# Mutating a helical minibinder against tektin

The target was a tektin from Endopterygota, possibly a single domain of the protein.

Target sequence: MRQQATEVDLALTDNVNVTEQVCQALEKELVNCLNQLSDTEKLIEELRGANRGLEEAMKVAQTRLDIRHERRNVENCRDIPQYGLIEEVKIIGENLTSMAGQLRQAEETQAGLVKSRGDLEREIMVKRKTLYIDRDRGQLLRSFYPSAEALSGHV

Starting binder, 92 residues: DRRRELRRLLERLRRARRAQRRAMREALRKLEKQERKVLRLVDRLAEGSDDDGAEHVAFLAAKFVKPFSIAIKQVKINLARRERRAMLRALL

Here is the predicted structure of the unmutated complex.
């Protein structure tokens, strides 16, 4: 009876220690996830700022192109400055496409991190509940089958 | 058992982190390539400029080049933090 109670108590203690280690590892991963979320949110803000700048530059370039096209229609020709402005519009357009792609990728990364955060929070909740139950079982077992230390007056 | 469940979860998260770092490195390479194109454009416009051209180059520097360079700086900072964390994990 006492030997079986001691073996059960040792098994419960080992199980609690393993569950505690699992909880600590999960909580460390949650901290990493939250740090990555903070970094990604800052990146998204900067990419949105860059997009606004690119869109403003495109509006100016298009307006300049439209004004030059109207003046050149009377002469029905194009000159070197107009081809330079066409190239400017092309390069700004390429950068708008590239930056929009980068922003979408950063937003997808954020969504993935939010999902990981939720999965980790749920798993931590489950494991912390398990830990609480296993500690309660250990306390209950000790109340029925006191250890040799408790019998020696350490209680 | 619980150790196997923990190992599977951690491996999934490690794969996701590695994939995110690879995507960020690729994104940075593309942004740096585009930055070089923008700087060449600004240089060409400055070479051919009269007074209107000089004012336009100043506008592009303020509204296009500066915000773009700030975005690239932030990508570099985020990537460096993630690579530092990954290196520290490998040592521990």
């Amino acid at each position: 009876m006492r030997q079986q109670a001691t073996e059960v108590d040792l098994a419960l203690t080992d199980n609690v220690n393993v569950t505690e280690q699992v909880c600590q590892a999960l909580e460390k991963e949650l901290v990493n996830c939250l740090n990555q979320l903070s970094d990604t949110e800052k990146l998204i803000e900067e990419l949105r700022g860059a997009n606004r700048g690119l869109e403003e530059a495109m509006k100016v370039a298009q307006t300049r192109l439209d004004i030059r096209h109207e003046r050149r229609n009377v002469e029905n020709c194009r000159d070197i400055p107009q081809y330079g402005l066409i190239e400017e519009v092309k390069i700004i357009g390429e950068n708008l496409t590239s930056m929009a792609g980068q922003l979408r990728q950063a937003e997808e990364t954020q969504a993935g991190l939010v999902k990981s955060r939720g999965d980790l929070e749920r798993e931590i909740m489950v494991k912390r509940k398990t830990l609480y139950i296993d500690r309660d079982r250990g306390q209950l077992l000790r109340s029925f089958y006191p250890s040799a230390e408790a019998l020696s007056g350490h209680v | 058992d619980r150790r196997r469940e923990l190992r599977r979860l951690l491996e999934r998260l490690r794969r996701a982190r590695r994939a995110q770092r690879r995507a960020m490195r690729e994104a940075l390479r593309k942004l740096e390539k585009q930055e070089r194109k923008v700087l060449r454009l600004v240089d060409r416009l400055a070479e051919g400029s009269d007074d209107d051209g000089a004012e336009h180059v100043a506008f592009l520097a303020a509204k296009f080049v500066k915000p773009f360079s700030i975005a690239i700086k932030q990508v570099k900072i985020n990537l460096a933090r993630r690579e530092r964390r990954a290196m520290l994990r490998a040592l521990l």

The site ran along the target's helices, where hydrophobic residues such as L54, I92 and M99 lay among acidic ones such as D39, E88 and E123. The binder laid two helices along this surface. All structures, and the effect of each mutation on binding, came from computational prediction rather than measurement. Each candidate was made from the best design so far, called the parent.

## Polar and packing contacts along both helices

K63->Y replaced a lysine on binder helix 2 that formed a salt bridge with target E56. Modelled in complex with the target, the candidate seemed a weaker binder than the parent and was dropped. It could not be placed reliably, but losing the charge pair was a plausible cost.

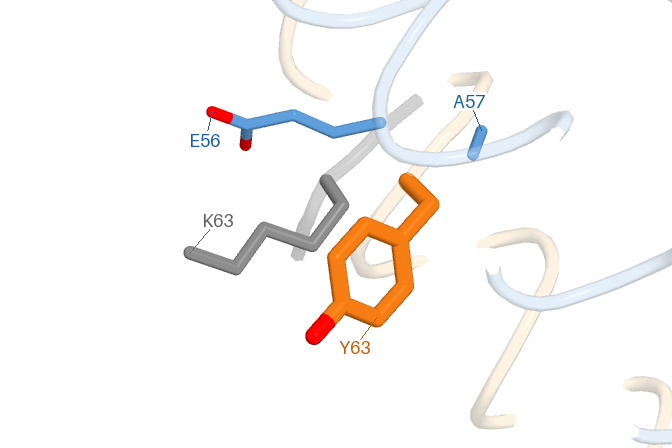
K63->Y near target E56 and A57, with the old side chain gray, the new one orange and target residues blue. Dashes in these pictures mark polar contacts in a single prediction; only those that persist from model to model count as bonds in the text.

Q20->L changed a glutamine on binder helix 1 that rested against target T109. Benchmarked against the parent, it ranked far lower for predicted binding and was discarded. No dependable arrangement emerged. Leucine has similar bulk but no amide, so polarity may have mattered here.

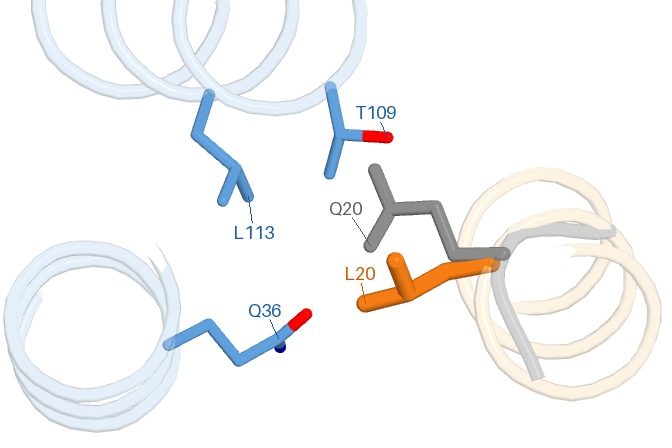
Q20->L, overlaid on the parent's pose, with target Q36, T109 and L113.

Q20->V put a shorter, branched side chain at the same contact with target T109. Predicted recognition of the target was far poorer than in the parent, and the placement was uncertain. Glutamine stayed. Both results suggested a need for its polar tip, although its packing contact alone did not explain such large losses.

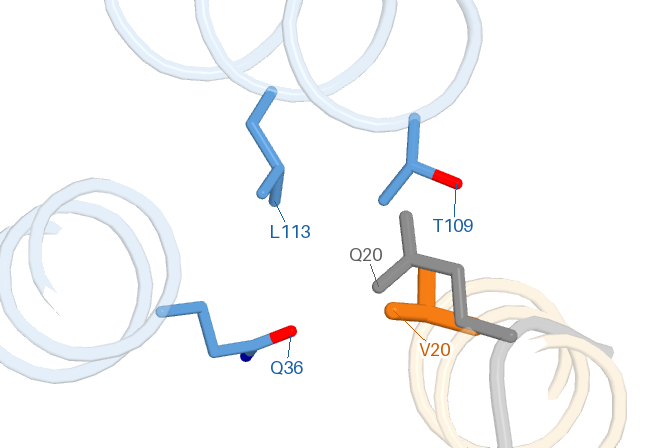
Q20->V, overlaid on the parent's pose, with target Q36, T109 and L113.

L9->V + L31->S shortened two leucines on binder helix 1, the first touching target E123 and the second target M99 and Q102. The modelled candidate appeared to bind more weakly and was set aside. Its position on the target was unresolved. Smaller side chains may have left gaps, but neither mutation could be blamed individually.

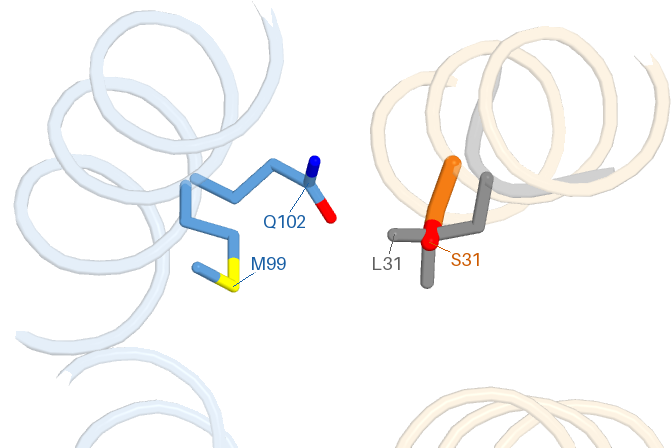
L31->S beside target M99 and Q102.

## Helix 2 and the target's charged patches

D52->M removed a negative charge early in binder helix 2, where the aspartate only grazed target R64. Against the parent, it ranked lower for predicted binding and was not kept. The new contacts were uncertain. The aspartate may have offered longer-range attraction to the arginine, or stabilized the start of its own helix.

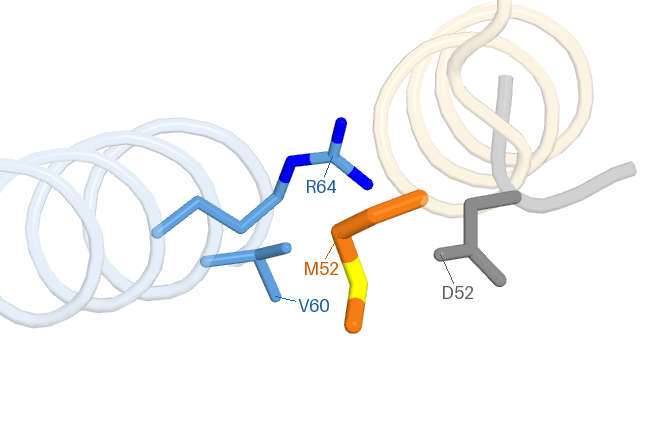
D52->M, superposed on the parent's pose, near target V60 and R64.

H56->D replaced a binder histidine that lay against target R64 and E88 and hydrogen-bonded to the latter. Computed recognition was far poorer than in the parent, so histidine remained. No reliable complex was obtained. Aspartate would probably lose both packing and the hydrogen bond while bringing negative charge toward target E88.

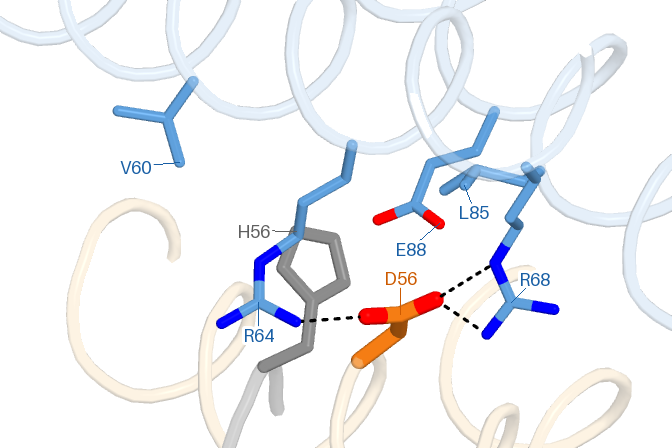
H56->D among target V60, R64, R68, L85 and E88.

H56->E + L60->K changed that histidine together with binder L60, which also leaned on target E88. In the model, this candidate seemed a much weaker binder and was dropped. It had no well-defined placement. Glutamate may have repeated the repulsion while lysine disturbed close packing, though their effects were not separated.

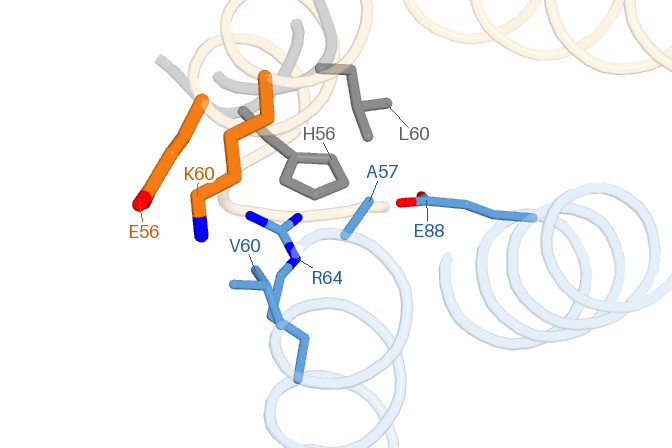
H56->E + L60->K, superposed on the parent's pose, with target A57, V60, R64 and E88.

K63->A + R89->L removed two positive charges from the binder: the lysine paired with target E56, and an arginine that brushed target E29 and N32. Compared with the parent, it ranked far lower for predicted binding and was discarded. Its contacts could not be assigned. Reduced attraction to acidic patches was a reasonable guess, consistent with K63->Y.

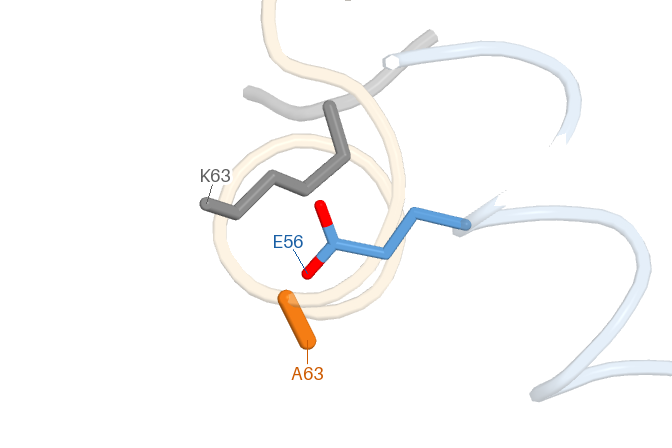
K63->A, overlaid on the parent's pose, beside target E56.

## The packing face of helix 1

L9->Q put a polar side chain where the binder's leucine met target E123. Predicted recognition was poorer than in the parent, which was still the starting design, and leucine was retained. The geometry was uncertain, but leucine may have covered the glutamate's nonpolar stem better than glutamine, or the shorter valine tried earlier.

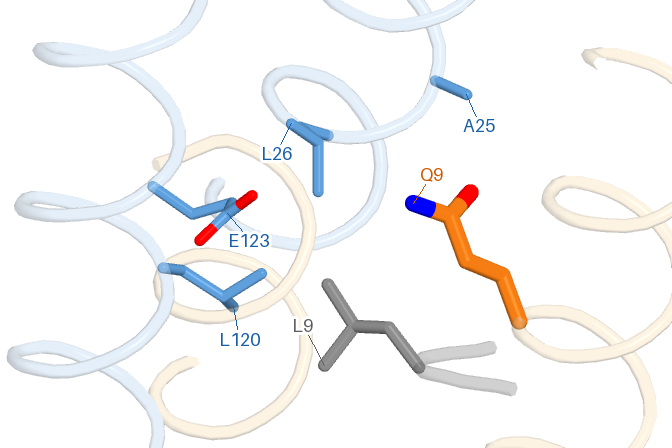
L9->Q, overlaid on the parent's pose, with target A25, L26, L120 and E123.

V38->S + L41->F changed a binder valine that scarcely reached target N95 and a leucine lying on target E88 and I91. Modelled with the target, the candidate seemed a stronger binder and became the parent.

Binder S38 hydrogen-bonded to target N95, while F41 spread across target E87, E88 and I91. Binder F68 also gained contact with target N95, although binder R17, H56 and F64 lost packing against target Q36, E88 and A57, respectively. The new hydrogen bond, the broader aromatic surface or both could have accounted for the gain.

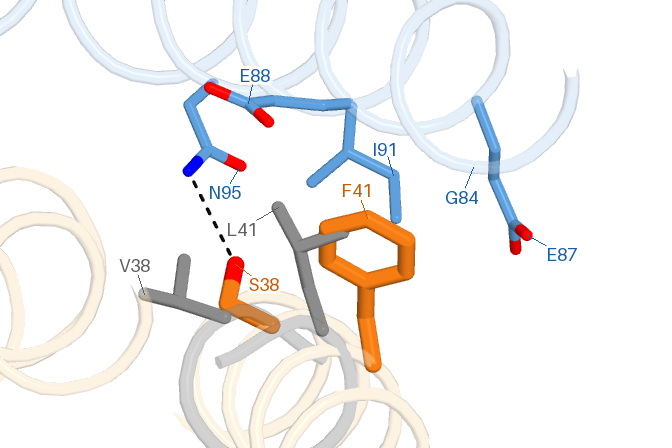
V38->S + L41->F with target G84, E87, E88, I91 and N95.

L31->M exchanged the binder leucine touching target M99 and Q102 for a longer, unbranched side chain. Benchmarked against the new parent, it ranked far higher for predicted binding and was carried forward as the next parent.

Methionine kept both contacts and also reached target S98. The binder shifted, gaining hydrogen bonds from its R2 to target N15 and T19, and from its R3 to target Q21. Binder L6 and L9 lost contact with target E123 and D119, respectively, and binder K63 lost its salt bridge to target E56. Methionine's reach and flexibility probably allowed a better fit along the helix.

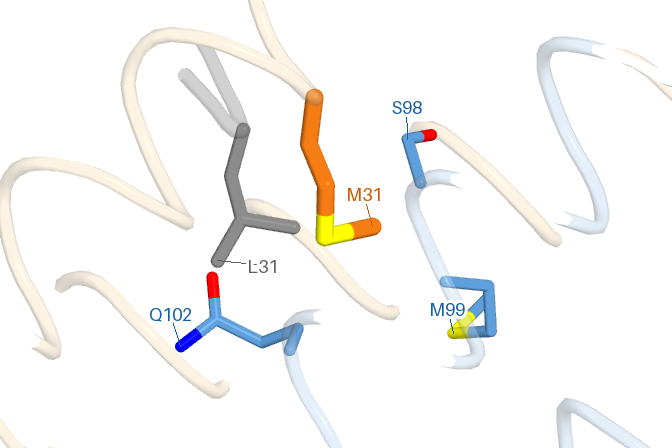
L31->M against target S98, M99 and Q102.

## The later turns of helix 2

A71->V + R81->Y enlarged a binder alanine touching target M99 and replaced an arginine salt-bridged to target D39. Predicted recognition was far poorer than in the parent, and neither mutation was kept. The binder sat differently, with its V71 on target Q102 and its Y81 on target T109, G112 and L113. Loss of the charge pair, added bulk or both may have displaced it.

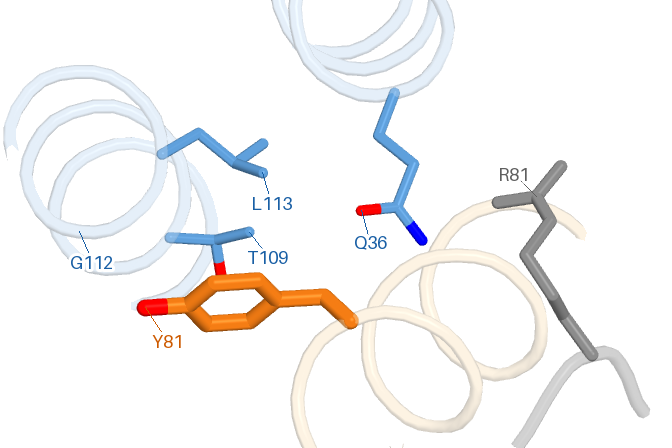
R81->Y with target Q36, T109, G112 and L113, the parent binder overlaid on the new pose.

A71->V + Q74->R combined the same change beside target M99 with replacement of a binder glutamine resting on target E46. The modelled candidate appeared to bind more weakly than the parent and was set aside.

Binder V71 touched target E46, L47 and M99, while R74 lay along target K42 and L43 and formed a salt bridge with E46. Some packing was gained elsewhere, but binder R2 and R3 lost their hydrogen bonds to target N15, T19 and Q21. Richer local contacts may have come at the expense of that distant grip.

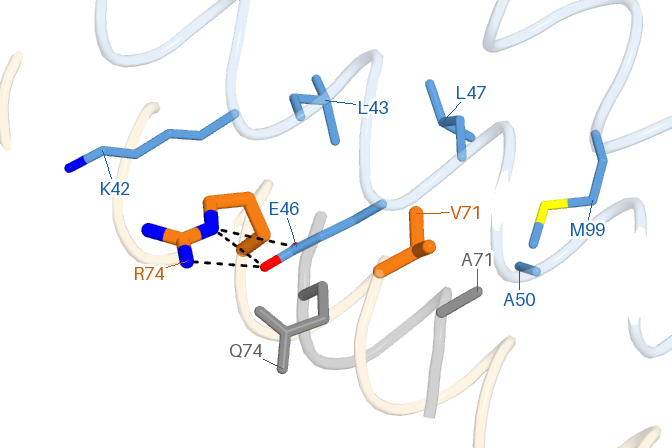
A71->V + Q74->R among target K42, L43, E46, L47, A50 and M99.

## The middle of helix 1 and its surroundings

Q20->I + Q74->R replaced the binder glutamines touching target T109 and E46, respectively. Against the parent, it ranked lower for predicted binding and was dropped. Both positions kept their partners, with no salt bridge from the arginine this time. Binder M24 lost contact with target Q105 and A106, and binder K37 with target I91, suggesting that the pair loosened helix 1.

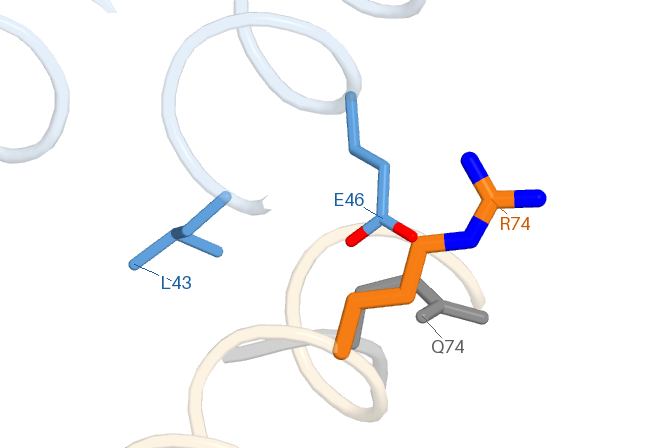
Q74->R beside target L43 and E46.

R14->G removed a binder side chain that had no consistent contact with the target. Computed recognition was about equal to that of the parent, which was retained. Glycine made no lasting contact either. The position probably contributed little to the interface, tolerating even a residue that tends to destabilize helices.

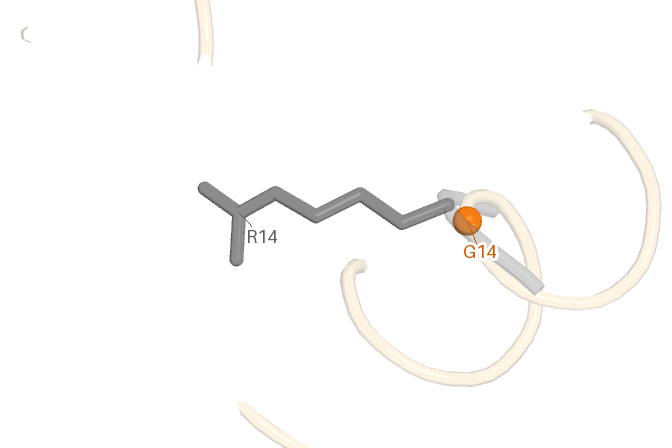
R14->G, with no target residue near enough to draw.

Q20->I + M31->L changed the binder glutamine on target T109 and restored leucine where methionine spanned target S98, M99 and Q102. Modelled in the complex, it seemed a much weaker binder than the parent and was discarded.

Binder I20 touched target T109 and L113, but L31 no longer reached target S98. The binder shifted: its Q34 met that serine and its K63 regained the salt bridge to target E56. Binder R2 and R3 lost their hydrogen bonds, and R2 approached the like-charged target K127. This undid much of what had accompanied L31->M, although isoleucine may have shared the cost.

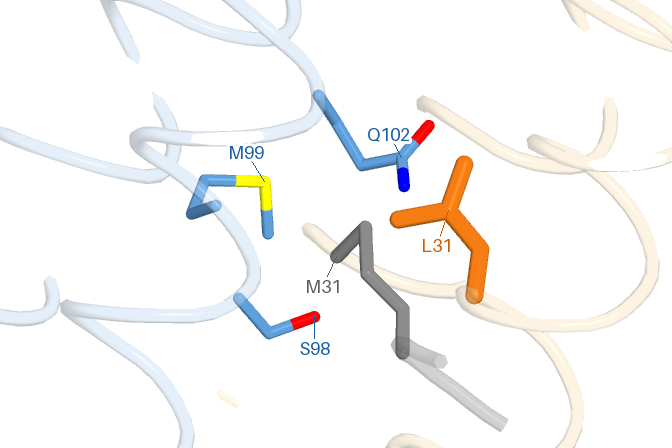
M31->L against target S98, M99 and Q102.

## The interface as a whole

The best design carried L31->M + V38->S + L41->F and ranked far above the start for predicted binding, with a confidently modelled interface.

Final sequence: DRRRELRRLLERLRRARRAQRRAMREALRKMEKQERKSLRFVDRLAEGSDDDGAEHVAFLAAKFVKPFSIAIKQVKINLARRERRAMLRALL

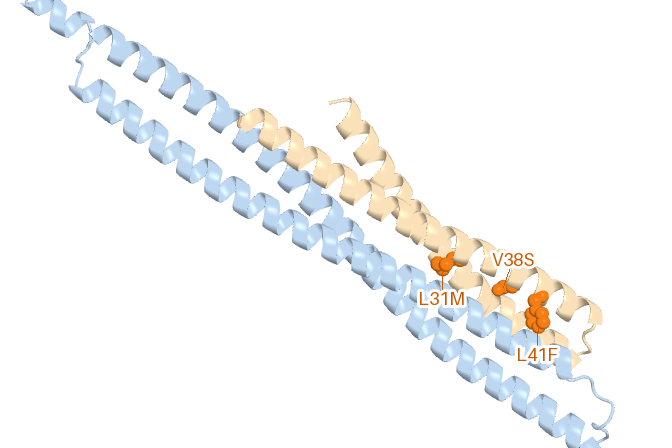
The final complex, with the target pale blue, the binder pale orange and side chains that differ from the start as orange spheres.

On binder helix 1, the predictions most clearly favored a long, flexible methionine at position 31, against target S98, M99 and Q102. As a pair, they also favored a small hydrogen-bonding residue at 38, facing target N95, and an aromatic ring at 41, over target E87, E88 and I91. Binder L9 and Q20 were best left alone, and hydrogen bonds from binder R2 and R3 accompanied the best fit.

On helix 2, the predictions favored keeping binder D52 and H56 near target R64 and E88. Binder F59, F64 and F68 supplied hydrophobic packing, though they were never varied, and binder R81, R85 and R89 paired with target D39 or E29.

The predictions argued against aliphatic residues at binder position 20, acids at 56 and replacing K63, although its salt bridge was absent from the best design. Combinations containing binder V71 or R74 also fared poorly, even when they added local contacts. What this target appeared to reward was a fit that held along the full length of both helices.